# Side-chain swaps in a minibinder against a STAS/SEC14 domain-containing protein

The target is a STAS/SEC14 domain-containing protein from Candidatus Thermofonsia Clade 1 bacterium.

Target sequence: MPIHIEWYDPENNIVLSTFIGDTELAEIEEALTTYIGFLEKSERMVHFMADMRQLGKAKGFAFSEIKLLQQFLKHPRMGYTVMIGRQPGVHFVLKVLSQLFNLRYATFGDVEEGARYLREVIRIHGL

Starting minibinder sequence: MSLEELESRGGQALVYLAIALAPTVVKERGDPDLRRRIEALFREFVSQLPPEEAREYEEFFDEVARLVSQ

Predicted structure:
Amino acid sequence: MPIHIEWYDPENNIVLSTFIGDTELAEIEEALTTYIGFLEKSERMVHFMADMRQLGKAKGFAFSEIKLLQQFLKHPRMGYTVMIGRQPGVHFVLKVLSQLFNLRYATFGDVEEGARYLREVIRIHGL
Amino acid sequence: MSLEELESRGGQALVYLAIALAPTVVKERGDPDLRRRIEALFREFVSQLPPEEAREYEEFFDEVARLVSQ
Repeated sequence: MPIHIEWYDPENNIVLSTFIGDTELAEIEEALTTYIGFLEKSERMVHFMADMRQLGKAKGFAFSEIKLLQQFLKHPRMGYTVMIGRQPGVHFVLKVLSQLFNLRYATFGDVEEGARYLREVIRIHGL
Repeated sequence: MSLEELESRGGQALVYLAIALAPTVVKERGDPDLRRRIEALFREFVSQLPPEEAREYEEFFDEVARLVSQ
């Protein structure tokens, strides 16, 4: 399974997604549905880390998936986002999403750095 | 290059997703300043790429913008 999604730190509502290898459209749809599930089940903000370091190729993305992505990004309990990795397109994507949805984000080289950042901003802002 | 061909190339799905999503949201909000900021981000991104790769993203960006502006 190329997208593994799990509670990383359930006490702080931090979810980790790990992307390994190539992905297909159905797997992206399933991942988005799972993300929305985490948000729907929680009464507090949920924070997401996406580990993109081993992301391979993805088949194209159909326009029909835009609604599902918007549902995720517009969710009232969508918290902070961390991307792990330095792939050239990741920074562009995060900047666009920040402009479109006021996405609060940061990037780091490894998961532990990202988690440390998230725990700190959660503590500071009372999330 | 058609939207189907671009969608089938794979590789940088997140980038293609962002390119497809942005014009839709910009149109829904009717905000020309947001459109200009997104275009500036896109130009900055493609300026860092090899010319052949940049052209592929530029063609997709233009195609999506055309379709959404209908």

All structures and changes in binding described here are a model's predictions, not laboratory measurements.

## The helical face

The first design, p.Ala22Phe + p.Arg37Leu, ranks far lower than its parent, the starting binder. In the binder's second helix, Arg37 hydrogen-bonds to the target's Gln99 and rests against it; leucine keeps the packing but cannot make the bond. Position 22, in the first helix, only grazes the target's Val96 and Leu100 as either alanine or phenylalanine, so the ring adds bulk without a useful contact. Either swap could be responsible, and neither is kept.

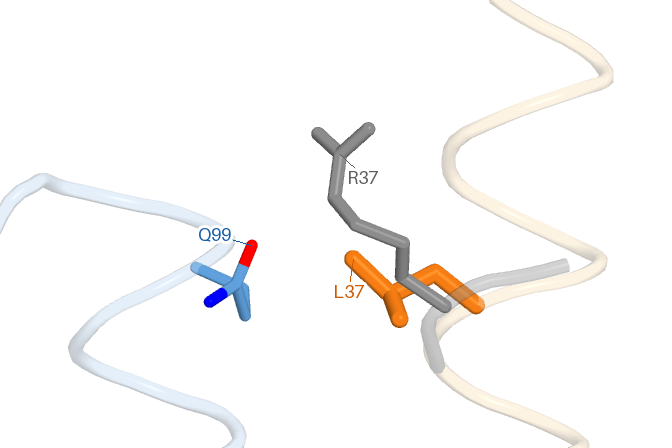
The p.Arg37Leu swap beside the target's Gln99, with the old side chain gray, the new one orange and target residues blue. Each close-up shows one of several predicted models, with close polar atoms joined by dashes; the description keeps to bonds found in a majority of the models.

With p.Gly11Glu + p.Phe45Tyr, the binder is more likely to bind, by the model. Gly11, early in the first helix, makes a backbone hydrogen bond with the target's Ala58. Glutamate instead lies against the target's Gln87 and Gly89 and hydrogen-bonds to the Gly89 backbone, while the binder's Ser8 takes over the pairing with Ala58. In the second helix, Tyr45 covers the target's Pro88, Gly89 and Phe92 just as phenylalanine does. The new contacts suggest a role for Glu11, although the swaps are not separated here. Both pass into the new parent.

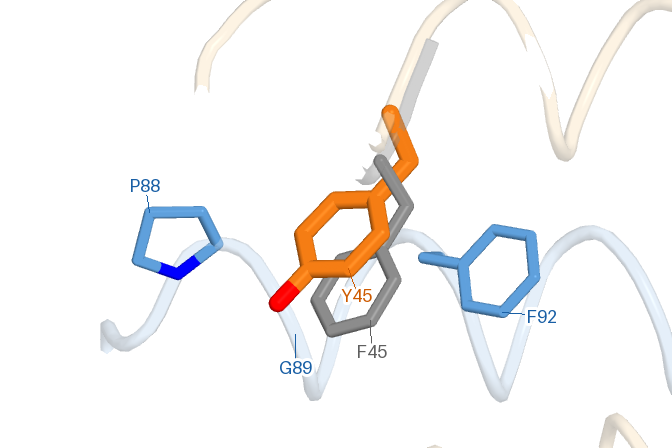
The p.Phe45Tyr swap with the target's Pro88, Gly89 and Phe92.

The swap p.Leu17Gln is predicted to impair binding. Leu17, in the binder's first helix, sits against the target's Phe61 and Leu69, whereas glutamine reaches only Phe61. The backbone bonds from the binder's Leu6 and Ser8 to the target's Gly60 and Ala58 also disappear. A polar amide is probably a poor fit among these hydrophobic neighbours, and the parent keeps leucine.

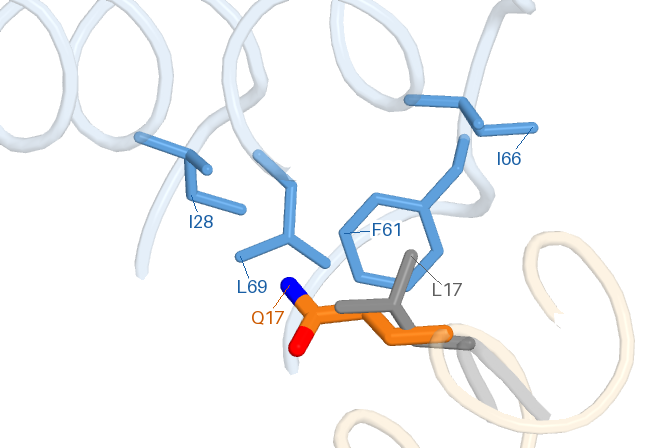
The p.Leu17Gln swap among the target's Ile28, Phe61, Ile66 and Leu69.

A design carrying p.Tyr45Met comes out behind in the prediction. Methionine still touches the target's Phe92 but loses Pro88 and Gly89, and new contacts from the binder's Glu4 and Ile19 do not compensate. Since phenylalanine and tyrosine both span the whole patch, a broad, flat ring seems to suit it better than a flexible chain. Tyr45 stays.

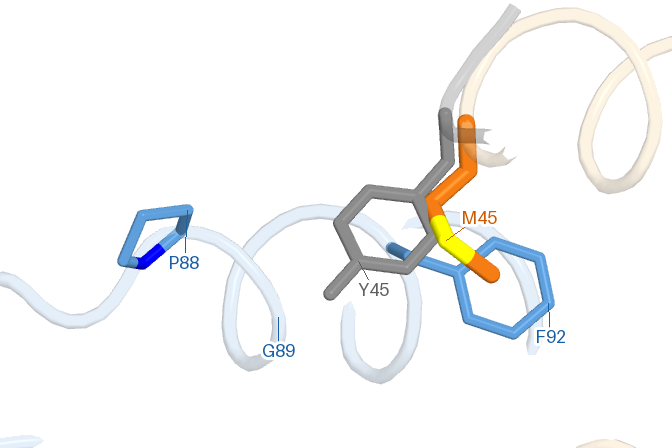
The p.Tyr45Met swap facing the target's Pro88, Gly89 and Phe92.

The pair p.Leu14Phe + p.Val25Pro is predicted to be very harmful, and the model can no longer place the binder reliably. In the parent's first helix, Leu14 contacts the target's Met52, and Val25 meets the target's Gln70, Leu100 and Phe101. Phenylalanine may crowd the first site, while proline, which lacks a backbone amide hydrogen, may distort the helix at the second. The two effects cannot be told apart, and both swaps are dropped.

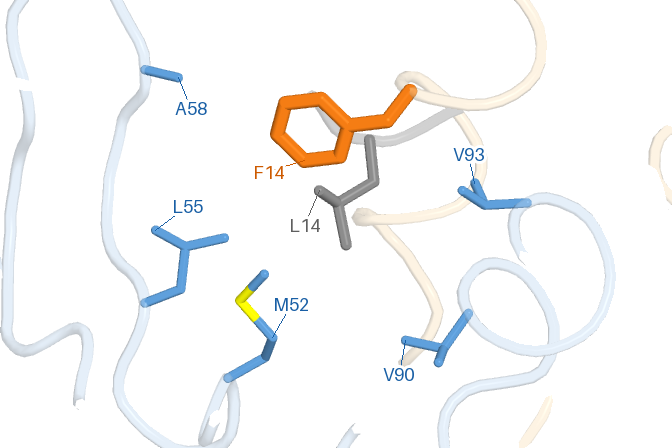
The p.Leu14Phe swap, laid onto the parent's pose, near the target's Met52, Leu55, Ala58, Val90 and Val93.

## The strand and the start of the first helix

The design with p.Ser8Val ranks higher and becomes the parent. Position 8 lies in the binder's short strand, where serine and valine make the same backbone hydrogen bond with the target's Ala58. The new contact is further along the chain, a backbone bond between the binder's Glu4 and the target's Phe61. Valine's small, β-branched side chain favors an extended backbone, so it may steady the pairing of this segment with the target.

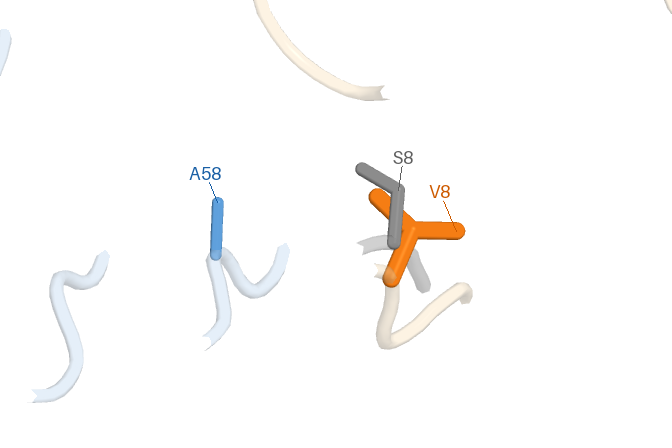
The p.Ser8Val swap next to the target's Ala58.

Making p.Tyr16His + p.Pro32Glu is predicted to be harmless, though no improvement. Tyr16, in the binder's first helix, leans on the target's Phe61, and histidine has no lasting contact. Position 32, in the second helix, stays clear of the target in both forms. Contacts gained by the binder's Ala18, Ala20 and Glu28 may offset the loss, or the tyrosine may simply contribute little. The parent is unchanged.

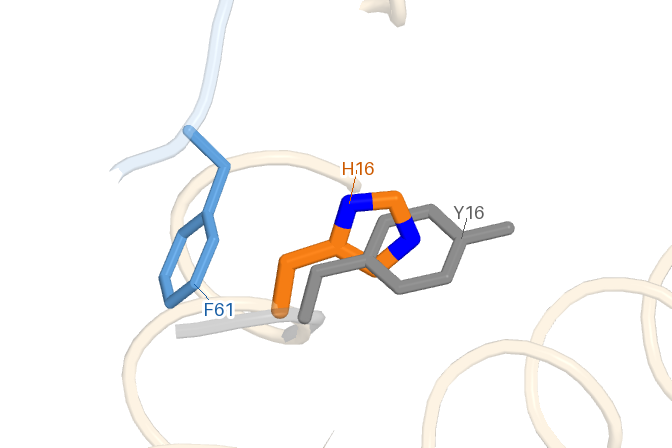
The p.Tyr16His swap beside the target's Phe61.

With p.Leu14Val + p.Tyr45Gln, the binder is much less likely to bind, by the model, and has no dependable docked position. Valine shortens the side chain that reaches the target's Met52, and glutamine replaces the ring over the target's Pro88, Gly89 and Phe92 with a polar chain. The earlier methionine result makes the loss of that ring a plausible cause, but the swap at position 14 may matter too. Neither is carried forward.

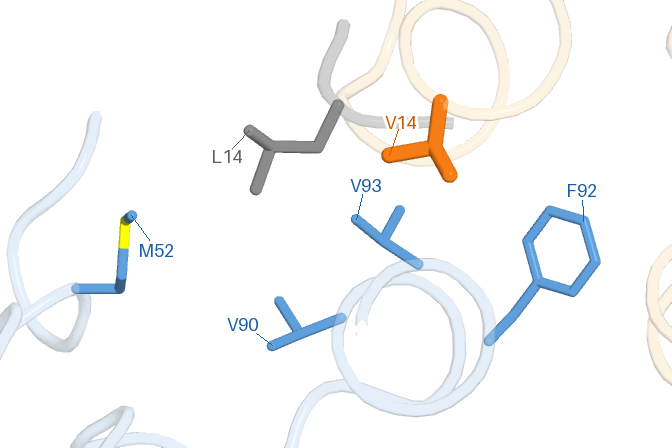
The p.Leu14Val swap, superposed on the parent's pose, with the target's Met52, Val90, Phe92 and Val93.

The swap p.Leu3Ile leaves the ranking about level. In the binder's N-terminal loop, Leu3 both touches the target's Phe61 and hydrogen-bonds to it through the backbone. Isoleucine keeps the hydrophobic contact, although the backbone bonds from positions 3 and 4 are lost. This end of the pairing appears able to loosen at little cost. The parent retains Leu3.

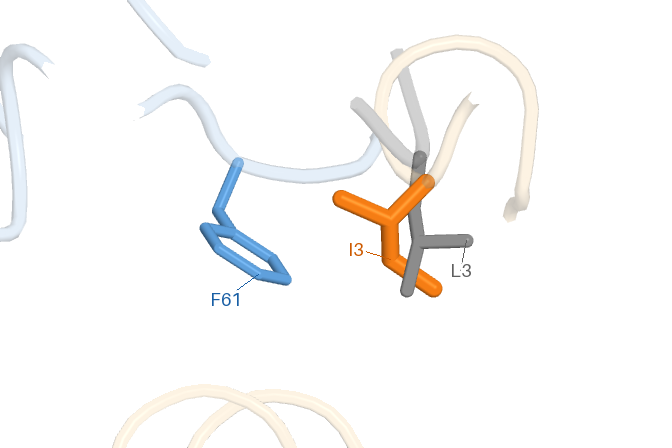
The p.Leu3Ile swap against the target's Phe61.

The prediction puts p.Glu11Gln behind the parent. Glutamine still contacts the target's Gln87 and hydrogen-bonds to the Gly89 backbone, but it no longer nestles against Gly89. Because the two side chains are nearly the same shape, the charge is the likely difference. Gly89 lies at the beginning of a target helix, where exposed backbone amides generally favor a carboxylate. Glu11 is kept.

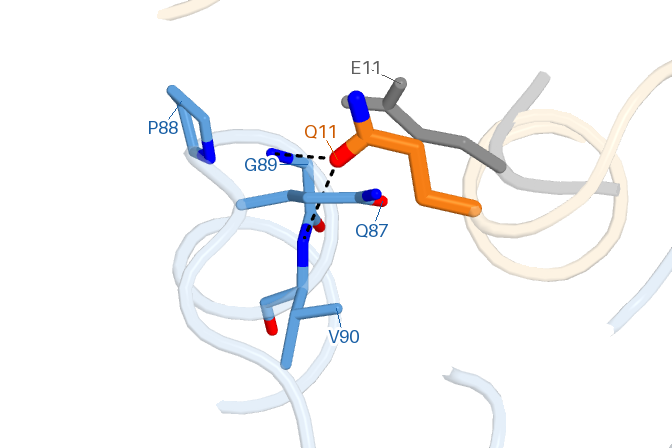
The p.Glu11Gln swap with the target's Gln87, Pro88, Gly89 and Val90.

## The polar rim and the core it borders

The combination p.Glu28Trp + p.Arg37Gln is predicted to impair binding. Glu28, late in the binder's first helix, forms a salt bridge with the target's Lys74, and tryptophan finds no stable contact in its place. The shorter glutamine at position 37 loses arginine's hydrogen bond to the target's Gln99 and only brushes that residue. Both polar links vanish together, so their shares in the loss are unknown, and the design is set aside.

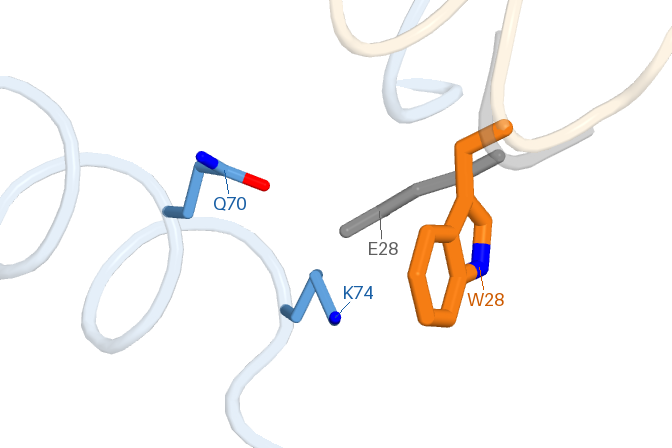
The p.Glu28Trp swap near the target's Gln70 and Lys74.

The design p.Glu4Asp + p.Arg29Phe ranks lower than the parent and is not kept. Aspartate in the binder's N-terminal loop loses the backbone bond to the target's Phe61, remaining only loosely near Gly60 and Phe61. At the end of the binder's first helix, Arg29 hydrogen-bonds to the backbone of the target's Leu100. Phenylalanine cannot donate such a bond and merely skims the target's Lys74. This design alone does not show which loss counts.

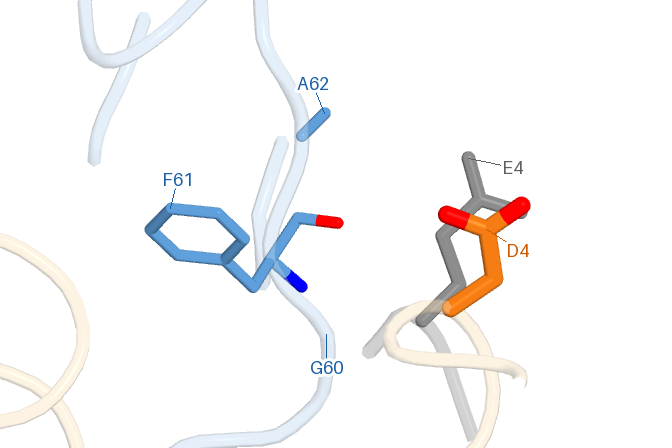
The p.Glu4Asp swap alongside the target's Gly60, Phe61 and Ala62.

Introducing p.Met1Val + p.Leu21Pro leaves the binder far behind in the prediction, with no convincing arrangement on the target. Met1 rests on the target's Phe63 at the edge of the interface. Leu21 is central, reaching from the first helix to the target's Ile66, Leu69, Gln70, Leu100 and Phe101. Proline there would remove much of this packing and could bend the helix, making it the likelier cause, although it is not tested alone. Both swaps are discarded.

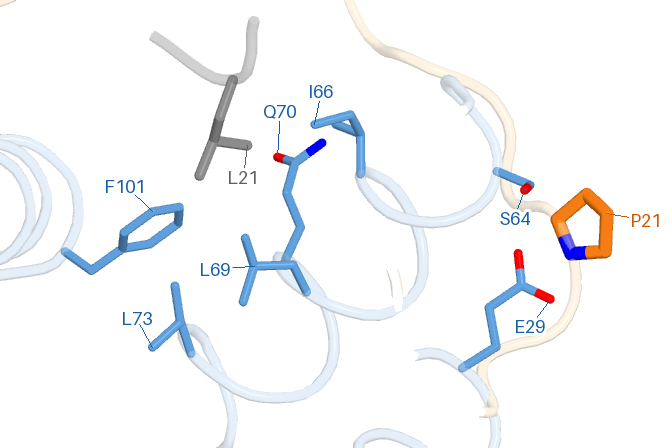
The p.Leu21Pro swap, placed on the parent's pose, among target residues including Ile66, Leu69, Gln70, Leu73 and Phe101.

The swap p.Leu67Arg is predicted to make little difference. Leu67, in the binder's third helix, has no persistent target contact, while the longer arginine reaches the target's Phe63. The binder's Ala20 also gains contact with the target's Ile66, and Glu4 loses its backbone bond. An extra contact at this edge seems to be worth little, and the parent stands.

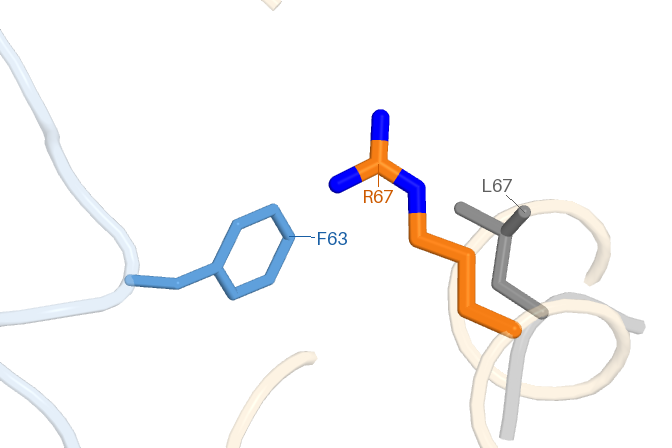
The p.Leu67Arg swap by the target's Phe63.

## Around the target's Phe61 and Phe92

With p.Val8Phe, the binder is less likely to bind, by the model. The backbone bond to the target's Ala58 survives, and the ring even adds packing against the target's Phe61, so the contacts do not explain the decline. Valine outranks both serine and phenylalanine here, which suggests that a compact, branched shape matters more than hydrophobic bulk. Val8 remains.

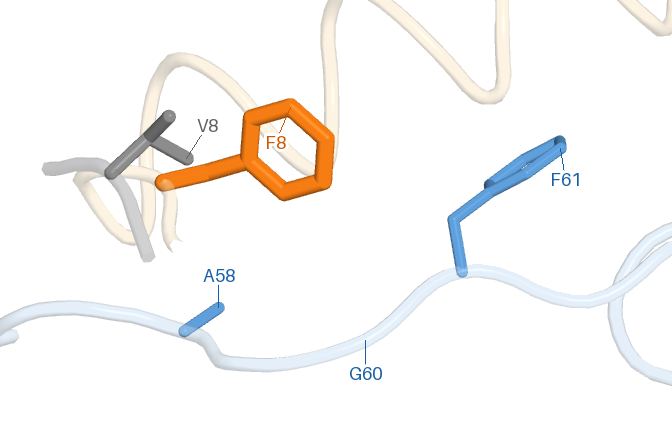
The p.Val8Phe swap with the target's Ala58, Gly60 and Phe61.

On its own, p.Glu4Asp is predicted to be harmless and is not adopted. Aspartate again loses the backbone bond to the target's Phe61 and makes only glancing contact with Gly60 and Phe61. That bond therefore appears dispensable, and the earlier decline with p.Glu4Asp + p.Arg29Phe points mainly to the replacement of the binder's Arg29.

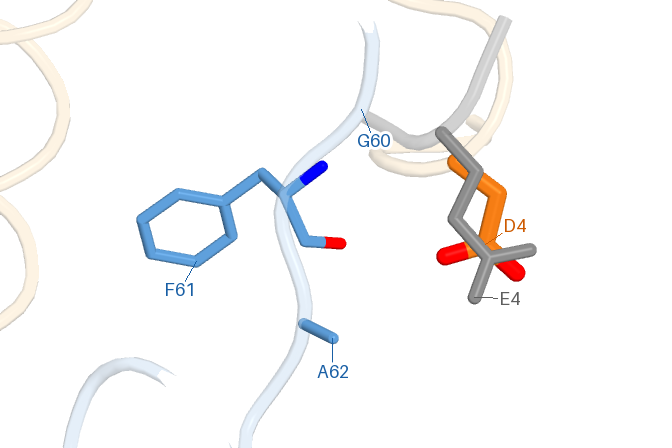
The p.Glu4Asp swap near the target's Gly60, Phe61 and Ala62.

The design p.Phe42Ile comes out about even with the parent. Either side chain reaches from the binder's second helix to the target's Phe92, and with isoleucine the binder's Ala18, Ile19 and Ala20 pick up contacts with the target's Val96, Phe92 and Ile66, respectively. Position 42 seems to need only a hydrophobic group, with or without a ring. The parent keeps Phe42.

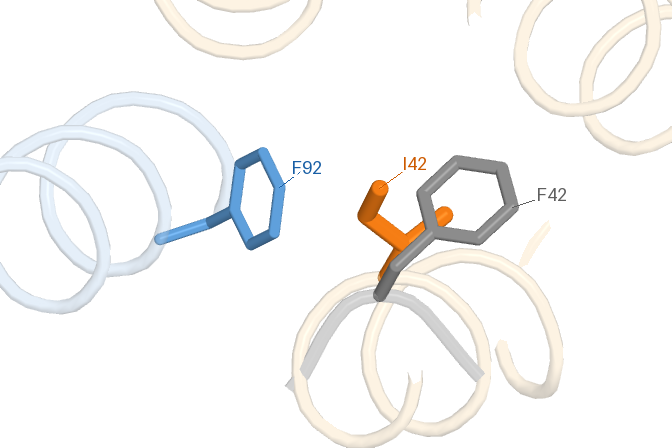
The p.Phe42Ile swap against the target's Phe92.

The charge reversal p.Glu7Arg ranks much the same as the parent. Glu7, in the binder's strand, lies against the target's Lys57 but close to the like-charged Asp22. Arginine replaces these contacts with a salt bridge to the target's Glu24, while the binder's Leu3 loses its backbone bond to the target's Phe61. The neater charge pairing may be offset by these losses or weakened by exposure to water, and it is not carried forward.

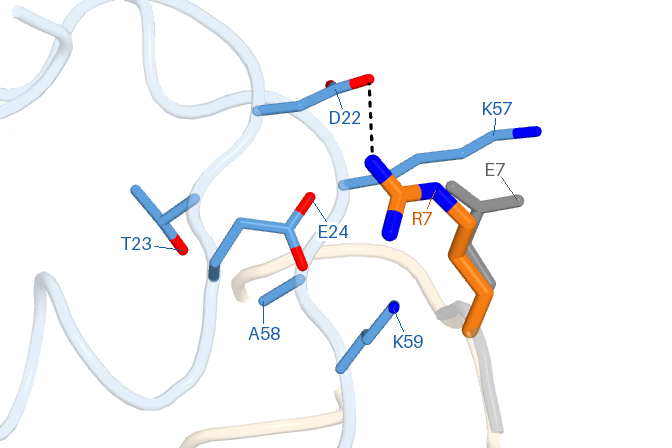
The p.Glu7Arg swap among target residues including Asp22, Glu24 and Lys57.

The pair p.Glu4Asp + p.Ala13Glu is predicted to be harmful. This time Asp4 keeps the backbone bond to the target's Phe61. Ala13, in the binder's first helix, hardly reaches the target's Ala58; glutamate packs against it but brings a negative charge close to the target's Glu65. Since p.Glu4Asp alone is neutral, Glu13 is the probable cause, perhaps through that repulsion. The parent is retained.

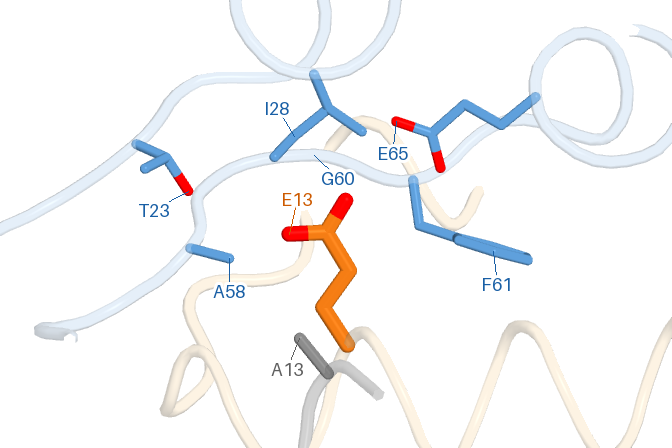
The p.Ala13Glu swap near target residues including Ala58, Phe61 and Glu65.

## The interface as a whole

The best design carries p.Ser8Val + p.Gly11Glu + p.Phe45Tyr. It ranks far higher than the starting binder, and the model is confident of its interface.

Final sequence: MSLEELEVRGEQALVYLAIALAPTVVKERGDPDLRRRIEALFREYVSQLPPEEAREYEEFFDEVARLVSQ

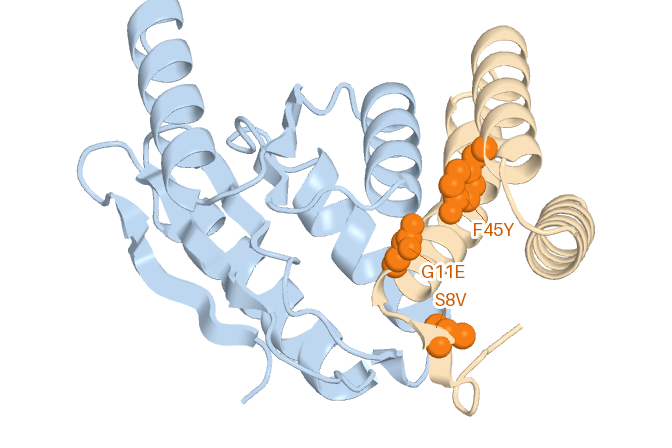
The whole final complex, with the target pale blue, the binder pale orange and the side chains that differ from the start as orange spheres.

The predictions favor a hydrophobic core built on the binder's first two helices. Leucines at positions 14, 17 and 21 meet the target's Met52, Phe61, Leu69 and their neighbours, while the binder's Val25, Leu34, Ile38 and Leu41 cover the target surface around Val96 and Leu100. Position 45 does best with an aromatic ring over the target's Pro88, Gly89 and Phe92, whereas position 42 also accepts isoleucine.

Beside this core, the model prefers a strand paired with the target's backbone around Ala58, with valine at binder position 8, and a glutamate at position 11 directed at the target's Gly89. At the rim it favors keeping Arg29 for its bond to the target's Leu100 backbone. Glu28 and Arg37, which engage the target's Lys74 and Gln99, also seem worth keeping, although they change only in paired swaps. Binder positions 3, 4, 7 and 67 tolerate the single swaps tried.

The predictions argue against a polar residue at position 17, a bulky ring at 8, and loss of the charge at 11 or the ring at 45. On the less direct evidence of paired swaps, they also discourage proline within the first helix, resizing Leu14, and an acidic residue at position 13 near the target's Glu65.